# Nanobody substitutions against 1,4-alpha-glucan-branching protein

The target is 1,4-alpha-glucan-branching protein from Enterobacterales, possibly a single domain of it.

Target sequence: MSDRIDRDVINALIAGHFADPFSVLGMHKTTAGLEVRALLPDATDVWVIEPKTGRKLAKLECLDSRGFFSGVIPRRKNFFRYQLAVVWHGQQNLIDDPYRFGPLIQENGCLAII

Starting nanobody, numbered sequentially along the chain: QVQLQESGGGLVQAGGSLRLSCAASGSTSGIIFMGWYRQAPGKEREFVAGIDITGIINYADSVKGRFTISRDNDTVYLQMNSLKPEDTAVYYCAADLLTTNPGGYVEEYWGQGTQVTVSS

Structure prediction before any mutation:
């Protein structure tokens, strides 16, 4: 069973009251594997895209109609670069996930230097 | 279930051309991507070219300008011009199938591969 996000956390994210959106949004390792979570108001479809190939790796499930999306990326174990293909008003747009660097942020809020 | 059958591989001299084909059969209505990968001995499988359901095409940098991918229904073609010895590999067809699970689940299918050998 994948990790479930608390409804109160989703409500706080949507309202702009959640203190640490990087802890929920972006790419995270969960018990179900790699999971991408996004807040994209008014989006109807959201896909995780492999940039070099353009392949759709997963379609994110809409867990809240106000635009909270989440999905597990099959067959991937390590964090990787991705884009989101987002459908707004019938138009597909390719964007970088603003939270894509979440895995590089350590507990103290500093970016890990590689 | 989707089955992929590659054809068109062979031996060719450097500077020559080959055309690969991959025919998809079975339950093909959910295919959202078809493309080509290659694997040389001792190397990891690498992306060559792909075309998605919307017609967007991507190429690996190493083949841009020399290779052309095209699609006709459930068959994808790879026209390979100006071949180099470095292009020698087993070429695999790949397809992505979108299932109807909640949130969308993408299933990956592979062909058996076709050998391309480019002699100097």
């Amino acid at each position: 069973m994948s990790d479930r996000i608390d409804r109160d956390v989703i409500n706080a994210l949507i309202a702009g009251h959640f203190a640490d959106p990087f802890s929920v949004l972006g790419m995270h390792k969960t018990t179900a594997g790699l999971e991408v979570r996004a807040l994209l108001p008014d989006a109807t479809d959201v896909w995780v895209i492999e940039p070099k190939t353009g392949r759709k790796l997963a379609k994110l499930e809409c867990l809240d109609s106000r635009g909270f999306f989440s999905g597990v990326i099959p067959r991937r174990k390590n964090f990787f670069r991705y884009q989101l293909a987002v459908v707004w008003h019938g138009q597909q747009n390719l964007i970088d996930d603003p939270y894509r660097f979440g895995p590089l942020i350590q507990e103290n809020g500093c970016l890990a230097i590689i | 279930q989707v089955q992929l059958q590659e054809s068109g591989g062979g031996l060719v001299q450097a500077g020559g051309s080959l055309r690969l084909s991959c025919a998809a059969s079975g339950s093909t209505s959910g295919i959202i991507f078809m493309g080509w990968y290659r694997q040389a001995p001792g190397k990891e499988r690498e992306f060559v070219a792909g075309i998605d359901i919307t017609g967007i095409i991507n190429y690996a940098d190493s083949v841009k300008g020399r290779f052309t991918i095209s699609r006709d229904n459930d068959t994808v073609y790879l026209q390979m011009n100006s071949l180099k010895p470095e292009d020698t590999a087993v070429y695999y067809c790949a397809a992505d199938l979108l299932t109807t699970n909640p949130g969308g689940y993408v299933e990956e299918y592979w062909g058996q591969g076709t050998q391309v050998t480019v002699s100097s």

All structures and binding effects here are computed predictions, not experimental measurements.

## CDR3 and its neighbours

The first mutant is N58H+D96K+E108Q. In CDR2, N58 hydrogen-bonds to the backbone of target T53, while D96 and E108 in CDR3 form salt bridges with target R55. Predicted binding is much weaker, and the model cannot place the binder reliably. Removing both acids and putting a lysine near the arginine plausibly turns attraction into repulsion.

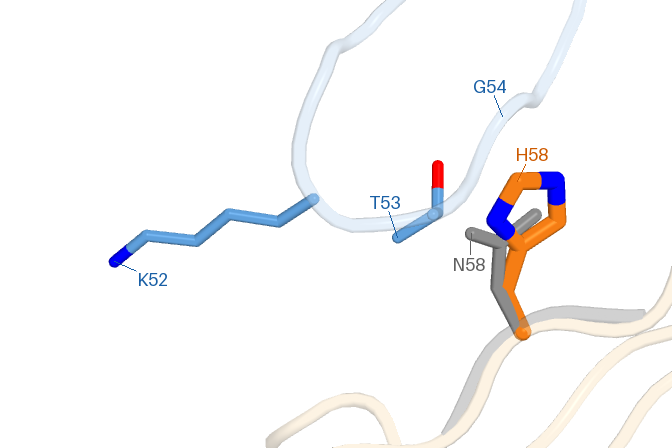
N58H laid onto the earlier pose near target K52, T53 and G54, with the old side chain gray, the new one orange and target residues blue. These views use one predicted model apiece and draw its polar contacts as dashes; some don't hold up in repeat predictions, and the text doesn't count them.

G103D+G104V replaces CDR3 glycines that graze target K59, with G103 also near target L60 and E61. The pair is predicted to be very harmful, and no dependable pose emerges. The loop may need glycine's flexibility or small size.

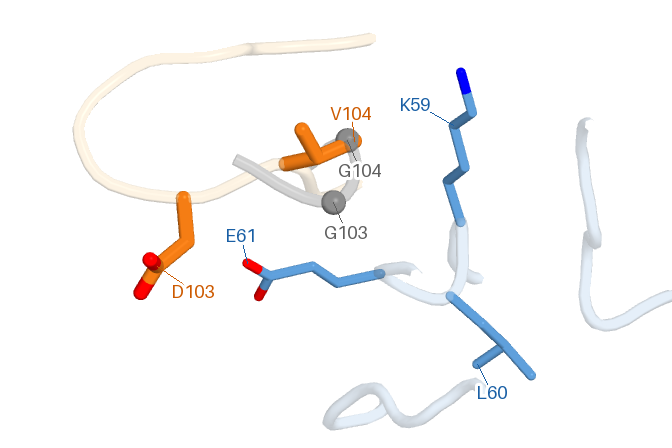
G103D+G104V beside target K59, L60 and E61.

## The side chains facing target R55 and W47

Next comes F33W+T54F+L98Y. F33 in CDR1 lies against target R55, T54 in CDR2 has no lasting contact, and L98 in CDR3 rests on target W47. Predicted binding is stronger, so this becomes the running best. W33 stays against the arginine and hydrogen-bonds to the target's T53 backbone, something phenylalanine's side chain cannot do. Y98 spans target W47 and K59, and F54 brushes target K56 and Q92, although N58 loses its hydrogen bond. Larger aromatic surfaces probably help, but no single substitution can be credited.

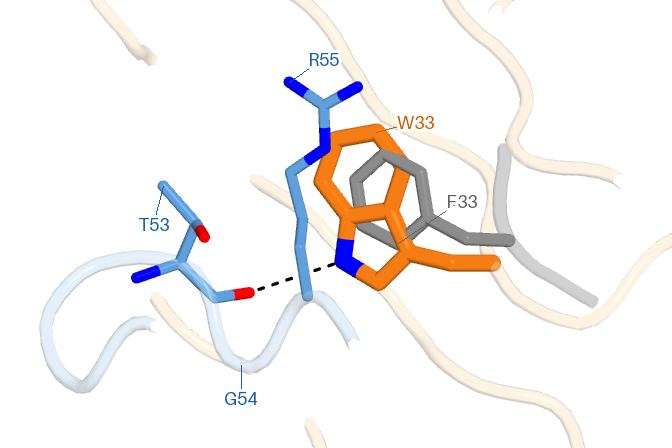
F33W beside target T53, G54 and R55.

D96L+Y98H alters the acid paired with target R55 and the ring lying across target W47 and K59. This mutant is far less likely to bind, by the model, which finds no convincing pose. Leucine offers the arginine no polar partner and histidine covers less surface than tyrosine, so either could be responsible.

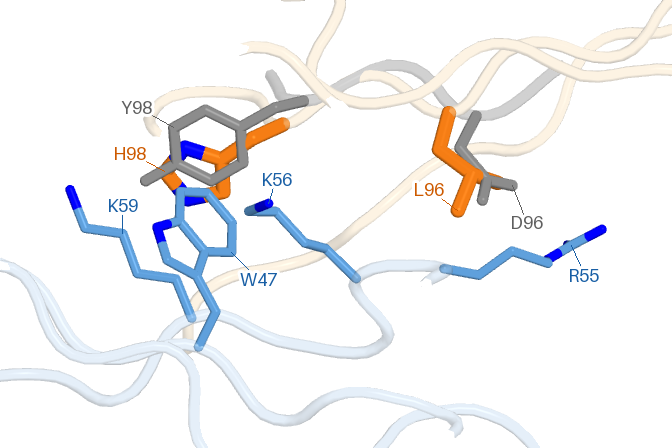
D96L+Y98H with target W47, R55, K56 and K59.

In W33Y+E108D, both original residues engage target R55, and W33 also bonds to the target's T53 backbone. The change is predicted to weaken binding. Y33 preserves that backbone bond and lies along target T53 to R55, but the shorter D108 loses the salt bridge. Framework residue Y37 also loses its hydrogen bond to the arginine. This mutant alone cannot separate the two substitutions.

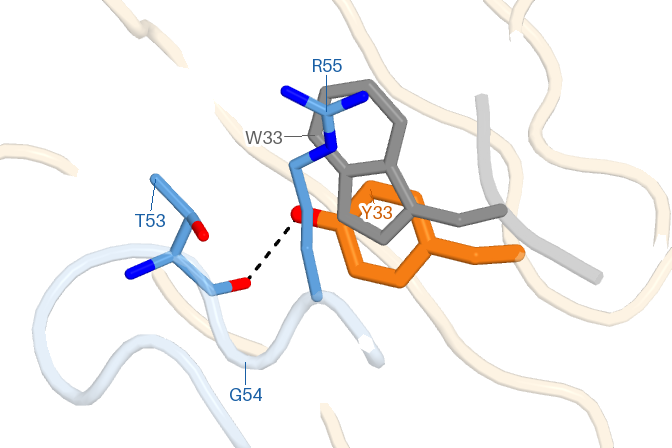
W33Y beside target T53, G54 and R55.

T100S trims a CDR3 residue with no persistent target contact. It is predicted to be harmless, and the running best stays as it is. Serine makes no steady contact either, so the lost methyl group probably matters little.

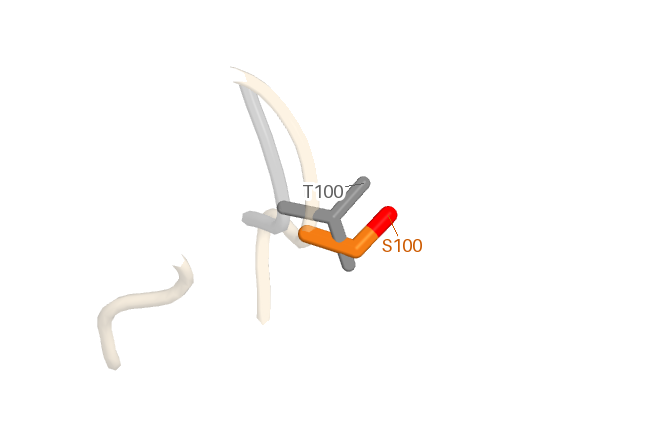
T100S, with no target residue close enough to be drawn.

F54W+Y98T enlarges the ring that brushes target K56 and Q92 and removes the one covering target W47 and K59. Predicted binding is weaker. W54 settles against the lysine at target position 56, but T98 only skims target W47. The lost aromatic cover is a likely cost, though the tryptophan may contribute.

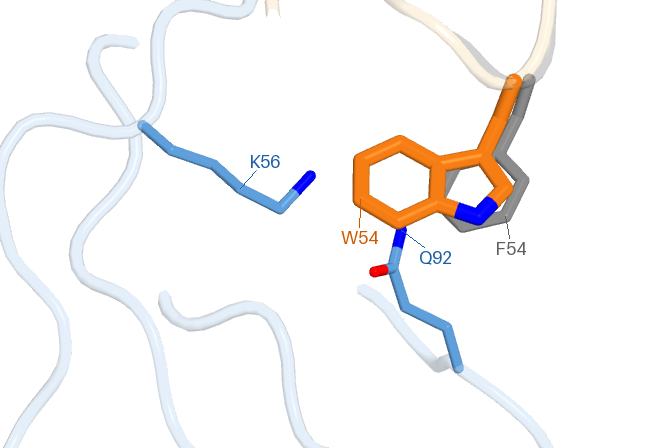
F54W near target K56 and Q92.

## Along the target loop from P51 to K56

N58A+D96E changes the asparagine now resting on target K52 and T53 and lengthens an acid paired with target R55. The model predicts much weaker binding. A58 touches only target T53, while E96 keeps the salt bridge and adds a hydrogen bond to the target's K56 backbone. Alanine may leave too much of the loop uncovered, but the contacts do not explain so large a drop.

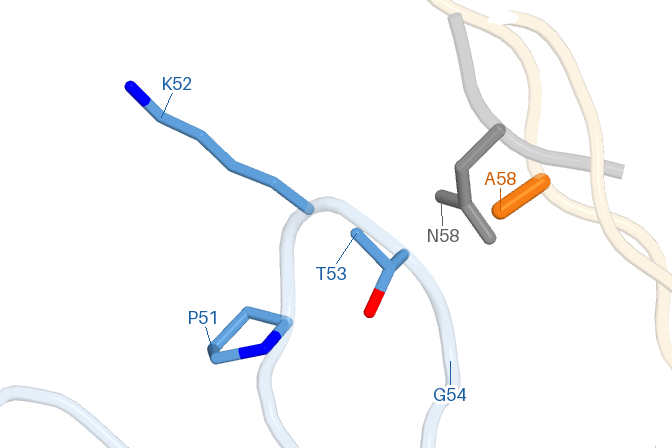
N58A beside target P51 through G54.

E108D now appears alone, shortening the other acid paired with target R55. Predicted binding is essentially unchanged, and the substitution is not carried forward. D108 scarcely reaches the arginine, while F54 gains contact with target Q92 and N58 bonds to the target's P51 backbone. This salt bridge seems dispensable here, which points to W33Y as the likelier cost in W33Y+E108D.

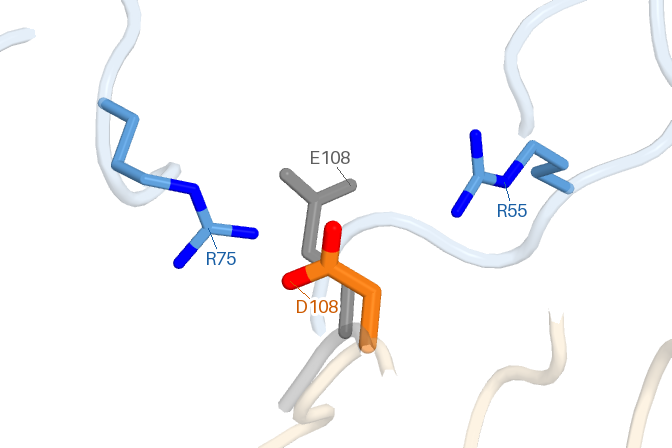
E108D near target R55 and R75.

N58D+D96V+Y98V changes the binder's contacts with target K52 and T53, R55, and W47 and K59, respectively. The combination is predicted to be very harmful, leaving no reliable pose. Valine can replace neither a polar partner nor a broad ring, which may explain the result. The effect of D58 is unresolved.

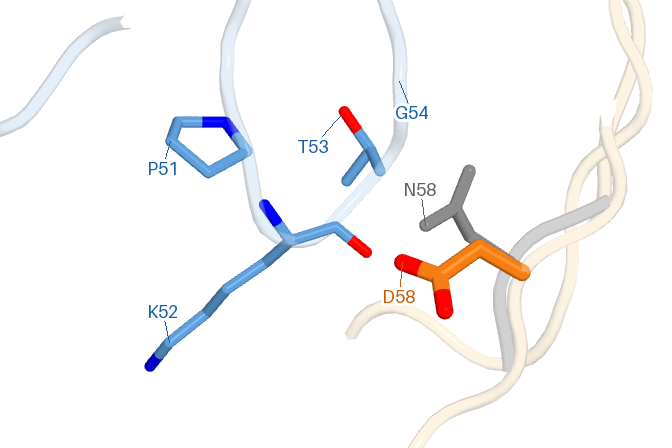
N58D laid onto the earlier pose beside target P51 through G54.

W33D puts an acid in place of the indole that lies against target R55 and bonds to the target's T53 backbone. Predicted binding is much weaker. D33 bonds to the target's K56 backbone instead and forms no salt bridge with the arginine, while binder Y37 loses its bond to that arginine. This single substitution suggests that a broad ring serves position 33 better than an opposite charge.

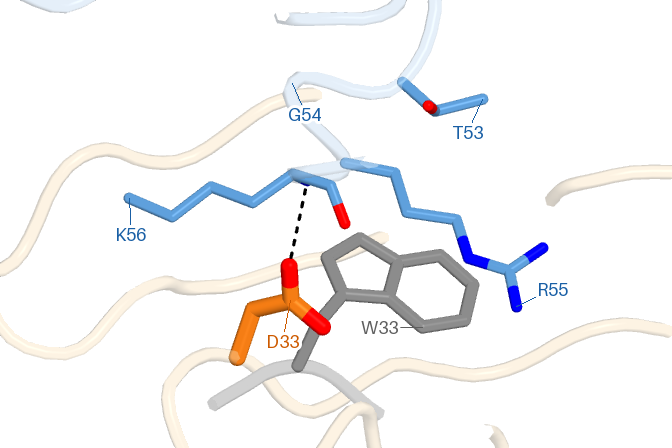
W33D with target T53 through K56.

N58P+D96S+Y98F revisits the residues touching target K52 and T53, R55, and W47 and K59. By the model, the mutant is far less likely to bind, and its placement is uncertain. Proline may distort the backbone, serine may be too short to reach the arginine, and phenylalanine lacks tyrosine's hydroxyl. These effects cannot be separated.

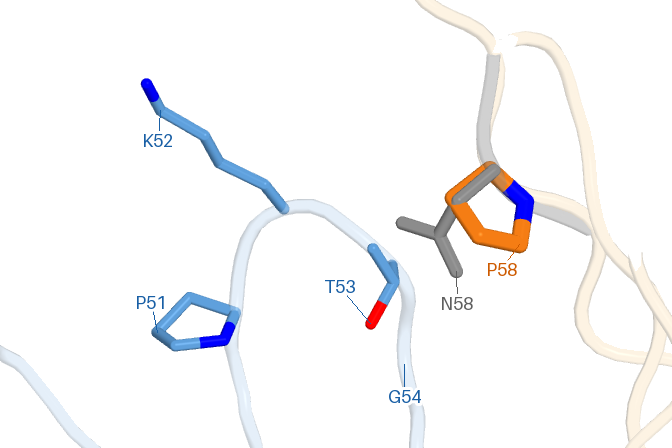
N58P laid onto the earlier pose beside target P51 through G54.

N58H+D96Q again replaces the asparagine on target K52 and T53 and the aspartate paired with target R55. The pair is predicted to strengthen binding and becomes the running best. H58 lies along target K52 to G54 and hydrogen-bonds to the target's P51 backbone. Q96 rests against target R55 and K56 and bonds to the latter's backbone. Elsewhere, binder I32 gains target W47, and binder D52 gains a salt bridge with target K56 and a hydrogen bond to target Q92.

Position 96 therefore need not be acidic, and a closer fit to the loop may compensate for the lost charge. The first mutant also carried H58, so its weak predicted binding more likely reflects D96K, E108Q or its different background.

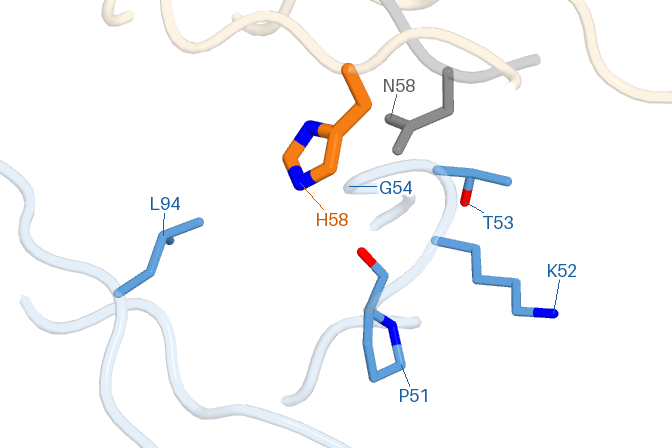
N58H with target P51 through G54 and L94.

## CDR2 and the target's K56

D52R+Y98H reverses the charge of the residue engaging target K56 and Q92, and shrinks the ring on target W47 and K59. Predicted binding is much weaker, with no trustworthy pose. An arginine facing the lysine would probably be repelled, although H98 may share the blame.

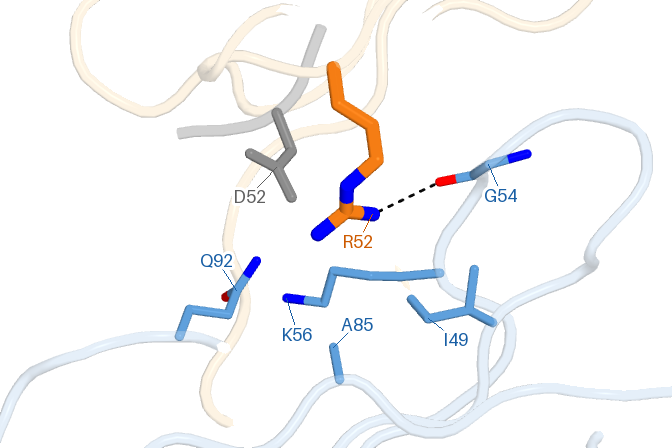
D52R among target I49, G54, K56, A85 and Q92.

I32L+D52Q changes the CDR1 residue on target W47 and K56, together with the aspartate bound to target K56 and Q92. It is predicted to weaken binding greatly. L32 keeps the same partners. Q52 retains the bond to target Q92 and adds one to the target's G54 backbone, but the salt bridge disappears, and binder F54 loses contact with target V87. Losing the charge is the likelier cause, though leucine's different shape is not excluded.

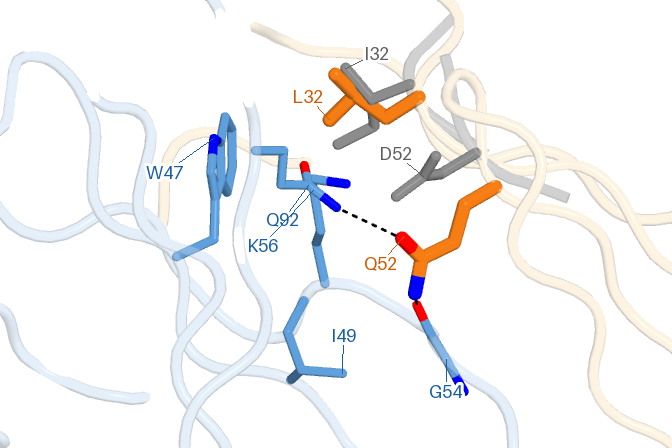
I32L+D52Q with target W47, I49, G54, K56 and Q92.

D52F+Y98F+E108Y replaces the acids paired with target K56 and R55 and takes the hydroxyl off the ring on target W47 and K59. The mutant is far less likely to bind, by the model, and cannot be positioned with confidence. Bulky neutral rings probably suit these basic target residues poorly when they displace both acids.

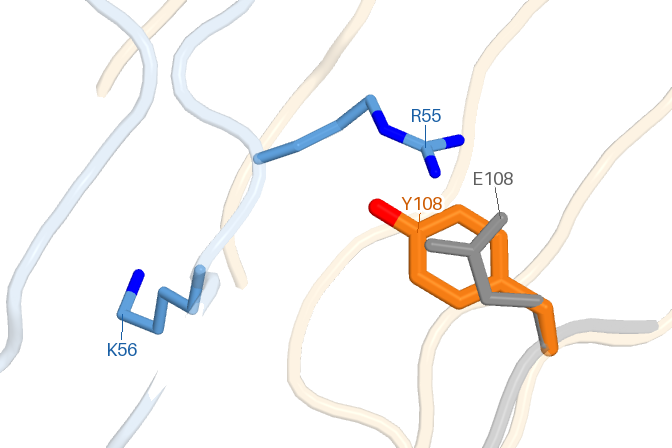
E108Y laid onto the earlier pose near target R55 and K56.

I53D puts an acid at a CDR2 position with no steady target contact. It is predicted to be helpful and becomes the running best. D53 forms a salt bridge with target K56, while binder Q96 no longer rests against that lysine but keeps its backbone bond. An idle hydrophobic residue has become a charge partner, which probably explains the gain.

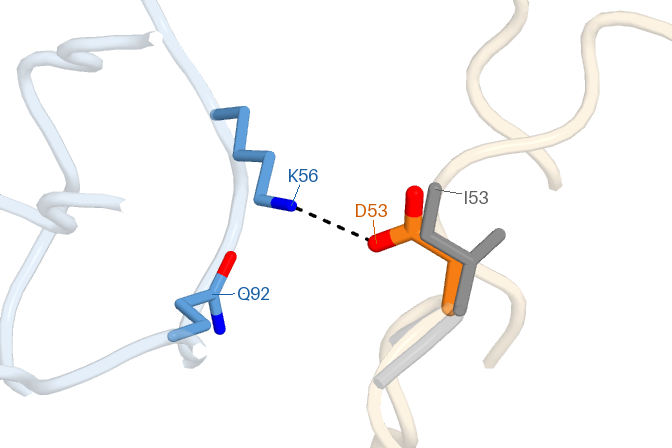
I53D near target K56 and Q92.

## The assembled interface

The best design overall carries F33W+I53D+T54F+N58H+D96Q+L98Y. Its modelled interface is confident, and its predicted binding is much stronger than that of the starting nanobody.

Final sequence: QVQLQESGGGLVQAGGSLRLSCAASGSTSGIIWMGWYRQAPGKEREFVAGIDDFGIIHYADSVKGRFTISRDNDTVYLQMNSLKPEDTAVYYCAAQLYTTNPGGYVEEYWGQGTQVTVSS

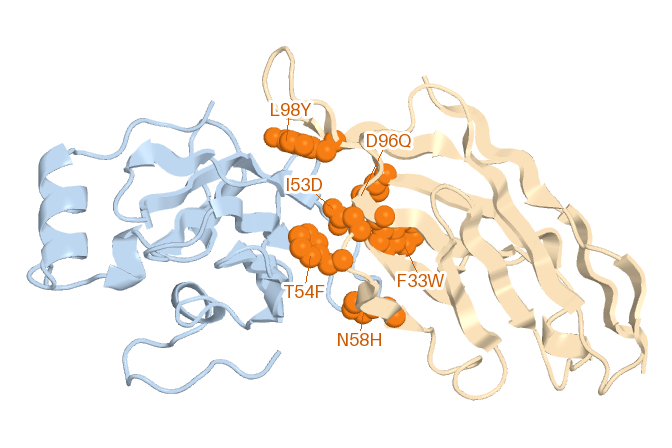
The final complex, with the target pale blue, the binder pale orange and side chains that differ from the start as orange spheres.

The predictions favor a binder that follows the target's P51 to K56 loop and hydrogen-bonds to its backbone. Tryptophan at binder position 33 covers target R55 and bonds to target T53. Histidine at 58 and glutamine at 96, favored as a pair, bond to the two ends of the loop.

They also favor acids at binder positions 52 and 53, near target K56. In the final model, D53 holds the salt bridge and D52 bonds to target Q92. Binder E108 pairs with target R55, though aspartate is tolerated there.

Nonpolar surface completes the interface. Binder Y98 and I32 cover target W47, F54 meets target V87, Q91 and Q92, I56 rests on target L94, and F47 on target T53.

The predictions argue against replacing W33 with an acid or a smaller ring. With less certainty, because these substitutions come in combinations, they also disfavor giving up Y98, removing the charge at 52, placing basic or hydrophobic residues at 96, and replacing the glycine pair at 103 and 104.